Mutating a nanobody against a bacterial HEPN domain protein

The target is a bacterial HEPN domain-containing protein, or possibly one domain of it. Its site is a mostly helical surface bordered by loops.

Target sequence: MPANLLIVKAKRFIQSANVLEKDGDYDSAASRLYYAMFFIAQVLLDTKSIAYSSHKAVISGFGQHFVKTGEFDPRFHRALISGFGRRQLGDYAVESGLQRSDIEAMRKDVEAFLASAQEWVKQAS

Starting nanobody (VHH) sequence: QWQLVESGGGLVQAGGSLRLSCTASGFTFSDFFMGWYRQTAGNEREWVAWIVTEEFAAYADSVKGRFTISRDNAKNTVYLQMNSLKPEDTAVYYCAAYGDDEETGEETLYWGQGTPVTVSS

Predicted starting complex, target first:
Amino acid sequence: MPANLLIVKAKRFIQSANVLEKDGDYDSAASRLYYAMFFIAQVLLDTKSIAYSSHKAVISGFGQHFVKTGEFDPRFHRALISGFGRRQLGDYAVESGLQRSDIEAMRKDVEAFLASAQEWVKQAS
Amino acid sequence: QWQLVESGGGLVQAGGSLRLSCTASGFTFSDFFMGWYRQTAGNEREWVAWIVTEEFAAYADSVKGRFTISRDNAKNTVYLQMNSLKPEDTAVYYCAAYGDDEETGEETLYWGQGTPVTVSS
């Protein structure tokens, strides 16, 4: 049951981000929250029989198949793109400049995305 | 060989506007995510914006409402319209492209050479 495993993994990553935020490691917390959204997007795509594993395909696929259709709020696509942009910075920058308030805002988007995705999965089953 | 060439940087007074351009070649432009990053002295390169399609874009909180990213796939060009500029926007601005490298088959991030922007108070 890959979709169930991905939801469990997304929840674990959100919890890991909580710990990292408390430790003041905002770069690692943001990375965990990005990957939580990535797994959530993969779950949604799977409900339409689409299996993507690359960042570009998952981000584009979620936009095309769930946001452009009006089924999911564009807010979640913007959150996914924003998390992606911050992750690419990690390959280059020593410091990201992220603050606790940035992580808290990101977490709210991720938790709302998870809740919406879990409701979608219930209705698709 | 791929290439990203930025232009439009310069010196501007606080409150002013600039429009950056980045022209791409050597890859299928419409298949790539296009974006902008900026780097201040001291090696900090920070994300500014990504545009995934003409319709879907996202921005760093520090520039939301002031900067607009757009793309023209027919001209292989991405733009960054920068309004209400502040001294803290002073940086070298880098064009970025993300997509499949035809030689390796791997998703790869390409960087331009950068265009300097100075916002004076």
């Amino acid at each position: 049951m890959p979709a169930n495993l991905l939801i469990v993994k997304a929840k674990r990553f959100i919890q890991s981000a909580n710990v990292l935020e408390k430790d003041g490691d905002y770069d690692s917390a943001a990375s965990r929250l990005y990957y939580a959204m990535f797994f959530i997007a993969q779950v949604l795509l799977d409900t339409k029989s689409i299996a993507y594993s690359s960042h570009k395909a998952v981000i584009s696929g979620f936009g095309q198949h769930f946001v452009k259709t009006g089924e999911f709020d564009p807010r979640f696509h913007r959150a996914l793109i924003s998390g992606f942009g911050r992750r690419q910075l990690g390959d280059y920058a020593v410091e990201s400049g992220l603050q606790r308030s940035d992580i808290e805002a990101m977490r709210k988007d991720v938790e709302a995305f998870l809740a919406s995705a879990q409701e979608w999965v219930k209705q698709a089953s | 060989q791929w290439q990203l060439v930025e232009s439009g940087g310069g010196l501007v007074q606080a409150g002013g506007s600039l429009r950056l351009s980045c022209t791409a070649s050597g890859f299928t432009f419409s298949d790539f995510f296009m974006g902008w990053y900026r780097q201040t002295a001291g090696n900090e390169r920070e994300w500014v914006a990504w545009i995934v399609t003409e319709e879907f874009a996202a921005y760093a909180d520090s520039v939301k409402g002031r900067f607009t990213i757009s793309r023209d796939n027919a001209k292989n060009t991405v733009y960054l319209q920068m309004n209400s500029l502040k001294p803290e926007d002073t940086a070298v601005y880098y064009c970025a492209a993300y997509g499949d490298d035809e030689e390796t088959g791997e998703e790869t991030l390409y960087w331009g050479q950068g265009t300097p922007v100075t916002v004076s108070s």

Numbering runs sequentially along each chain and follows no antibody scheme. All structures and outcomes here come from computation, not experiment. Every mutation is in the binder, and each design is compared with its parent, the best design up to that point.

1. What does Tyr98Leu in CDR3 do? Prediction: It is disfavored by the calculation, so Tyr98 stays. The tyrosine lies against target Lys56, Phe84 and Gln88, whereas leucine reaches only Phe84. Binder Glu107 also loses its hydrogen bonds to target Ser54, His55 and Lys56. New contacts form elsewhere, but the smaller side chain probably covers this patch less well than a ring.

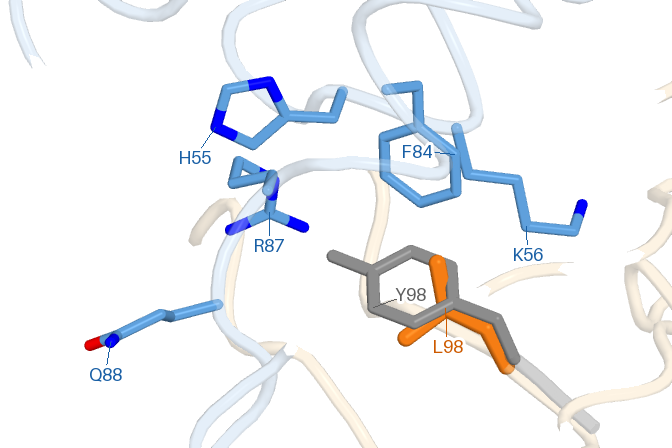
Tyr98Leu, with the old side chain gray, the new one orange, and target His55, Lys56, Phe84, Arg87 and Gln88 blue. Throughout, dashed lines are the polar contacts of just the one model drawn; the text goes by what most predictions agree on, which may be fewer bonds.

2. How does the CDR2 charge reversal Glu55Arg fare? Prediction: The calculation favors it, and it becomes the parent. Both side chains merely graze target Lys68, so local contacts do not explain the gain. In the binder's framework, Tyr37 adds packing against target Gly85 and Arg45 against target Leu89, which may contribute.

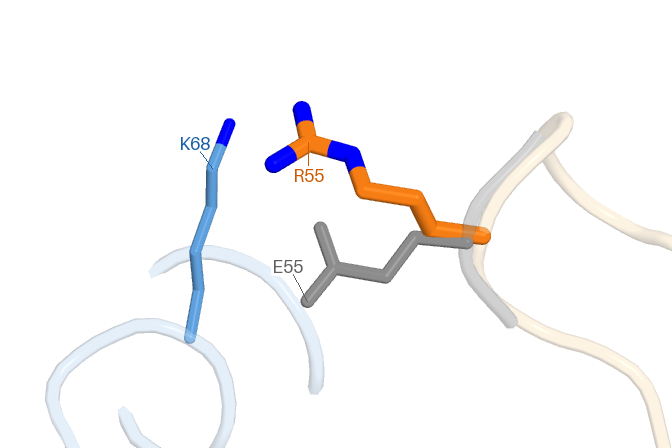
Glu55Arg beside target Lys68.

3. What follows from Phe56Leu in CDR2? Prediction: This design is strongly disfavored and is dropped. Phenylalanine rests against target Gly63, Val67, Lys68 and His77. With leucine, the binder cannot be placed reliably, so there are no new contacts to compare. The broad ring may be needed to span this patch.

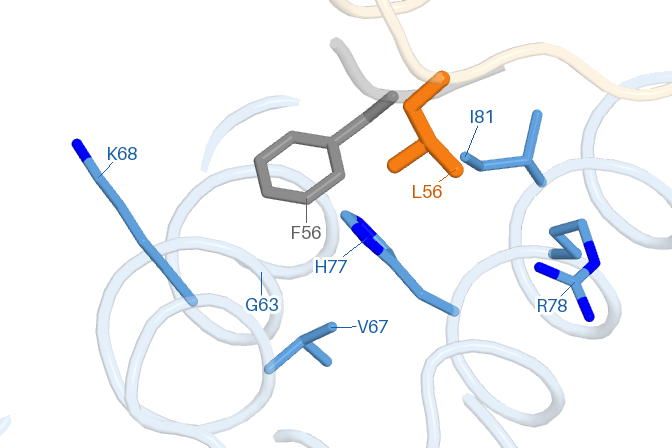
Phe56Leu among target Gly63, Val67, Lys68 and His77.

4. What is the effect of Arg55Trp in CDR2? Prediction: Tryptophan is disfavored, and arginine remains. The marginal contact with target Lys68 disappears, and the indole finds no lasting partner. The two framework contacts that arrived with arginine go too, suggesting an indirect effect.

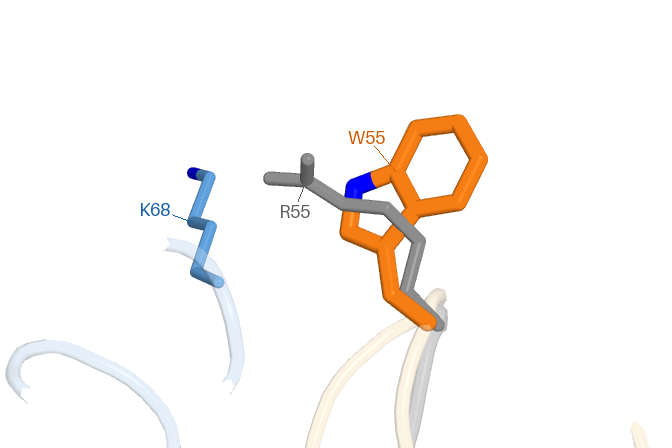
Arg55Trp beside target Lys68.

5. What happens when Phe33Trp enlarges a CDR1 ring? Prediction: The calculation disfavors it, leaving the parent in place. Either ring sits against target Lys56, Ile59 and Phe84. Elsewhere, despite some added contacts, binder Tyr37 loses packing against target Gly85 and Leu89, and binder Arg45 against the same leucine. The bulkier ring may shift how the nanobody sits.

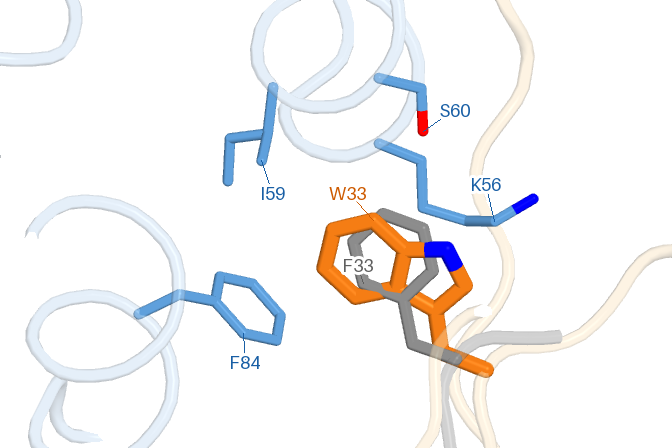
Phe33Trp with target Lys56, Ile59, Ser60 and Phe84.

6. How do Phe29Ile in CDR1 and Thr53Asp and Arg55Asp in CDR2 fare together? Prediction: The combination is favored, and all three pass into the new parent. Position 29 has no stable target contact before or after. Asp53 hydrogen-bonds to target Ser60, where threonine had no steady partner, and Asp55 forms a salt bridge with target Lys68, which arginine only brushed. In CDR3, Asp100 takes over hydrogen bonds to target Ser54 and His55 from binder Glu107. The new carboxylates plausibly suit their hydroxyl and amine partners, but no single mutation can be credited.

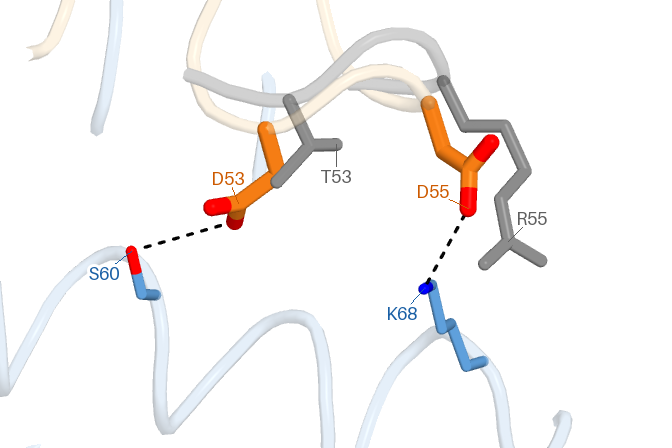
Arg55Asp and Thr53Asp with target Ser60 and Lys68.

7. What comes of Phe33Tyr, Phe56Tyr and Tyr98Ile, one in each CDR? Prediction: The calculation strongly disfavors the set, and the parent stands. In the parent, Phe33 meets target Lys56, Ile59 and Phe84; Phe56 meets target Gly63, Lys68 and His77; and Tyr98 meets target His55 and Phe84. The mutant yields no trustworthy model of the complex. Crowding by the added hydroxyls or loss of the ring at 98 could be responsible.

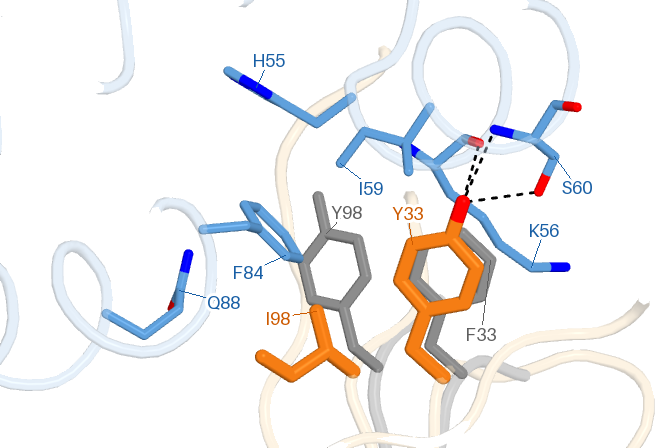
Phe33Tyr and Tyr98Ile with target His55, Lys56, Ile59, Ser60, Phe84 and Gln88.

8. What does removing a CDR3 hydroxyl with Tyr98Phe do? Prediction: It is neither favored nor disfavored, and tyrosine is kept. Phenylalanine preserves the packing against target His55 and Phe84 and adds Lys56 and Gln88, while binder Asp100 loses its hydrogen bond to target Ser54. Taken with Tyr98Leu, this suggests that the ring matters more than the hydroxyl.

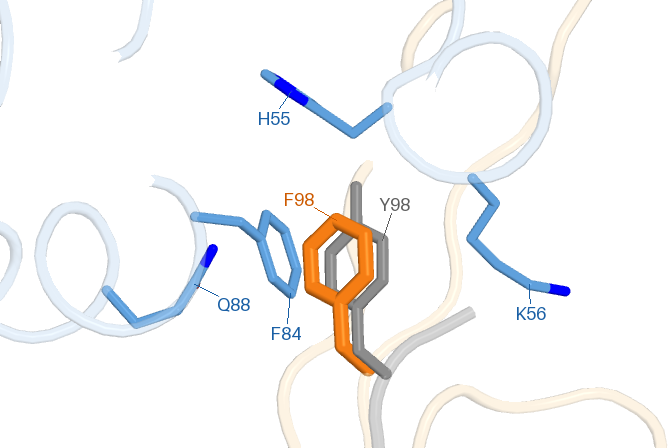
Tyr98Phe with target His55, Lys56, Phe84 and Gln88.

9. How does Glu107Gln in CDR3 compare with the parent? Prediction: The calculation rates them about equally, so Glu107 stays. Its salt bridge to target Arg87 gives way to a glancing contact with target His55, and binder Asp31 loses its backbone hydrogen bond to target Lys56. Neither interaction seems to contribute much here.

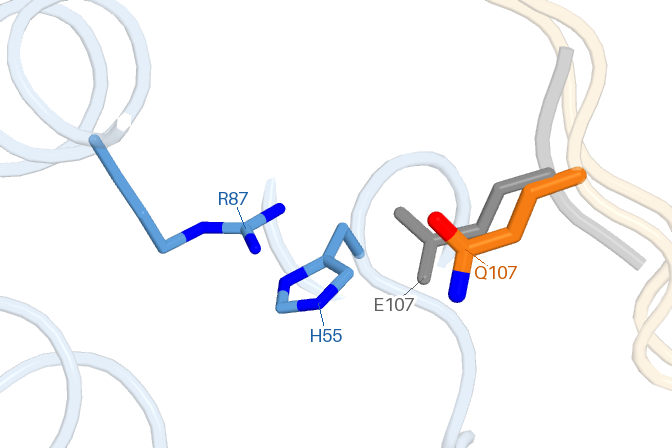
Glu107Gln with target His55 and Arg87.

10. What if Asp55Glu lengthens a CDR2 side chain? Prediction: There is no clear preference, and aspartate is retained. Both acids lie against target Lys68 and form a salt bridge with it, the flexible lysine presumably accommodating either length. Glutamate hardly reached this lysine in the starting design, so the pairing appears to depend on its surroundings.

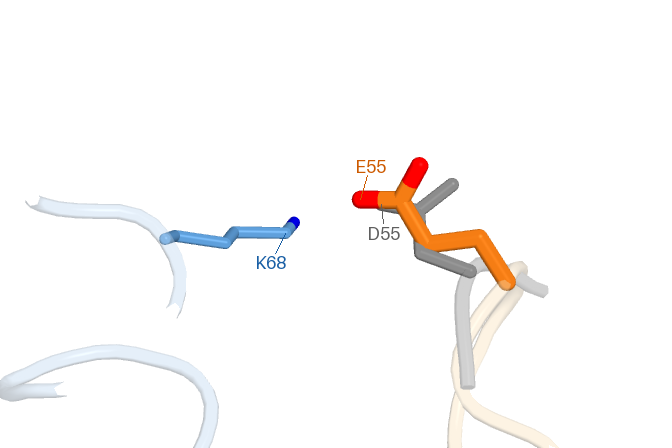
Asp55Glu beside target Lys68.

11. What results from Phe33Tyr in CDR1, Asp55Pro in CDR2 and Asp100Asn in CDR3? Prediction: Together they are strongly disfavored, and none is kept. Tyr33 retains the packing of phenylalanine and adds hydrogen bonds to target Ser60 and the Lys56 backbone. Proline, however, gives up the salt bridge to target Lys68, and Asn100 loses the aspartate's hydrogen bonds to target Ser54 and the backbone of His55 and Lys56. Binder Glu102 also lets go of target Tyr52 and Ser53. These losses probably outweigh the gains, though the mutations cannot be judged separately.

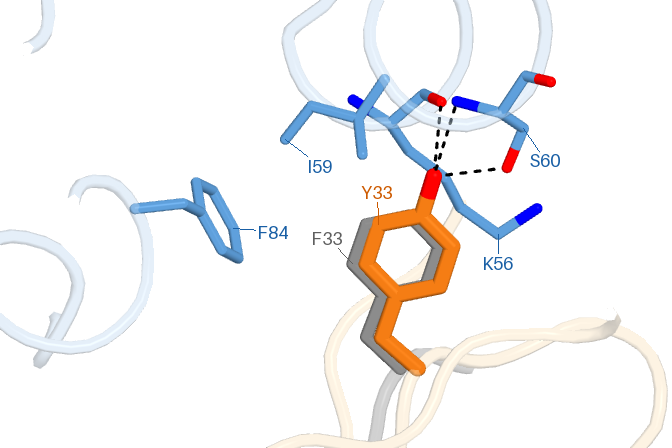
Phe33Tyr with target Lys56, Ile59, Ser60 and Phe84.

12. What does Asp100Gly in CDR3 do? Prediction: Glycine is disfavored by the calculation, so Asp100 remains. The hydrogen bonds to target Ser54, His55 and Lys56 vanish, leaving a faint touch on Lys56, and binder Glu102 loses a hydrogen bond to target Ser53. A carboxylate likely suits this spot because backbone NH groups at the start of a helix are free to donate hydrogen bonds.

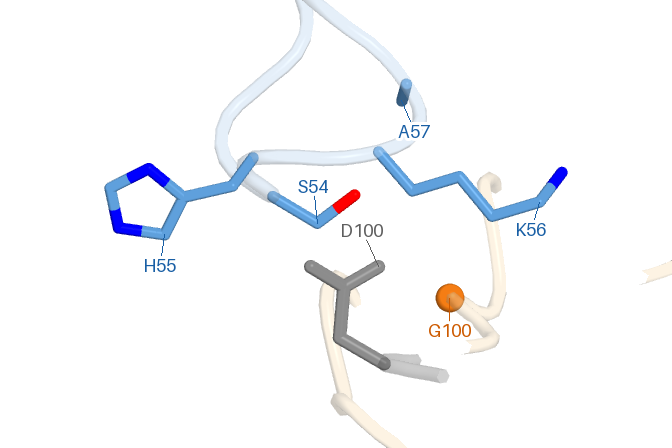
Asp100Gly with target Ser54, His55, Lys56 and Ala57.

13. How does Leu109Asn in CDR3 fare? Prediction: The calculation favors this design, making it the parent. Leucine has no persistent target contact, whereas asparagine hydrogen-bonds to target Gln88. Amides can both donate and accept hydrogen bonds, and this added pairing is the likely source of the gain.

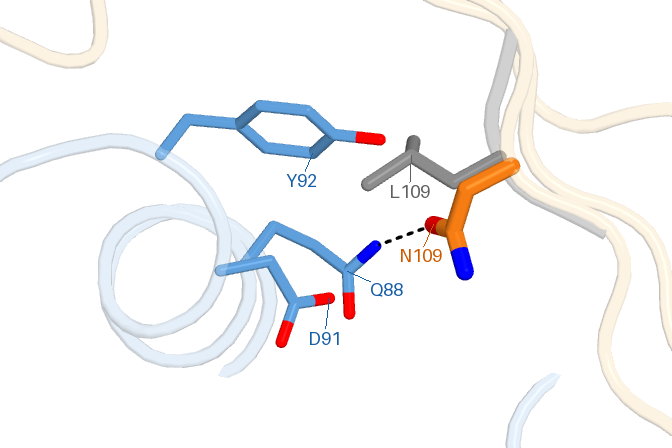
Leu109Asn with target Gln88, Asp91 and Tyr92.

14. What if Glu102Asp shortens a CDR3 side chain? Prediction: The result is about level with the parent, which is retained. Both acids lie against target Tyr52 and hydrogen-bond to Ser54 and the backbone of Ser53 and Ser54. Aspartate loses the bond to the target's Ser53 side chain but adds packing against its Ser54 and Ala57, apparently an even trade.

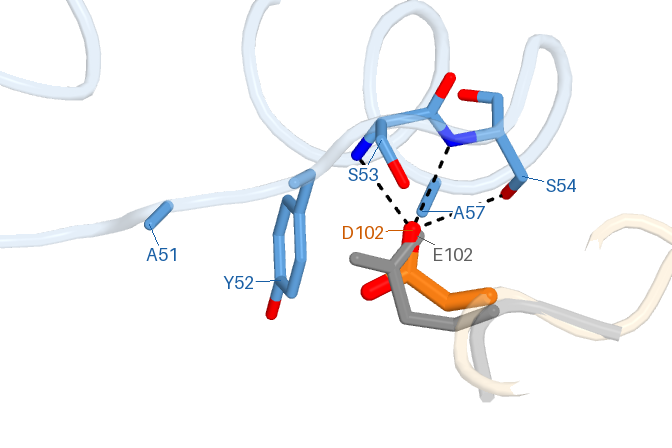
Glu102Asp with target Tyr52, Ser53, Ser54 and Ala57.

15. What comes of Trp50Gln and Phe56Asn in CDR2 with Tyr98Trp in CDR3? Prediction: The calculation disfavors the trio, and the parent is unchanged. Gln50 keeps contact with target Ile81 and Phe84 but loses Gly85. Asn56 hydrogen-bonds to target His77 but no longer covers Gly63, Val67 or Lys68. Trp98 keeps the tyrosine's partners, adding packing against target Lys56 and a hydrogen bond to Gln88, while binder Asp31 and Asp100 lose contacts. Lost aromatic packing in CDR2 is a plausible cause, though this design does not isolate it.

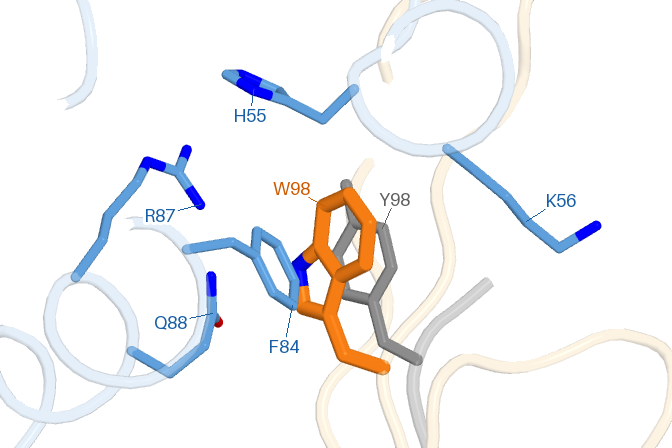
Tyr98Trp with target His55, Lys56, Phe84, Arg87 and Gln88.

The best overall is design 13, which carries Phe29Ile, Thr53Asp, Glu55Asp (by way of arginine) and Leu109Asn. It is strongly favored over the starting nanobody, and its interface is predicted with confidence.

Final sequence: QWQLVESGGGLVQAGGSLRLSCTASGFTISDFFMGWYRQTAGNEREWVAWIVDEDFAAYADSVKGRFTISRDNAKNTVYLQMNSLKPEDTAVYYCAAYGDDEETGEETNYWGQGTPVTVSS

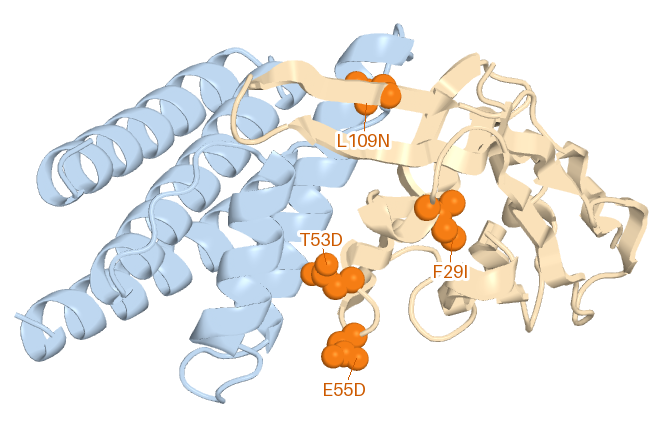
The whole final complex, with the target pale blue, the binder pale orange and side chains that differ from the start as orange spheres.

Against this target, the predictions favor an aromatic core edged with polar partners. Binder Phe33, Trp50 and Tyr98 gather around target Phe84, with phenylalanine serving about equally well at 98, and binder Phe56 covers the patch around target Val67 and His77. Framework Tyr37, Trp47 and Trp111 extend the packing, although they were never varied.

Around that core, the favored design has Asp53 facing target Ser60, an acid at 55 facing target Lys68, Asp100 and an acid at 102 along target Tyr52 to Lys56, and Asn109 facing target Gln88. Either acid serves at binder positions 55 and 102, and the charge at 107 appears dispensable. The predictions argue against leucine at binder positions 56 or 98, tryptophan at 33 or 55, and glycine at 100, and against gaining new hydrogen bonds at the cost of the aromatic packing or the Asp100 network.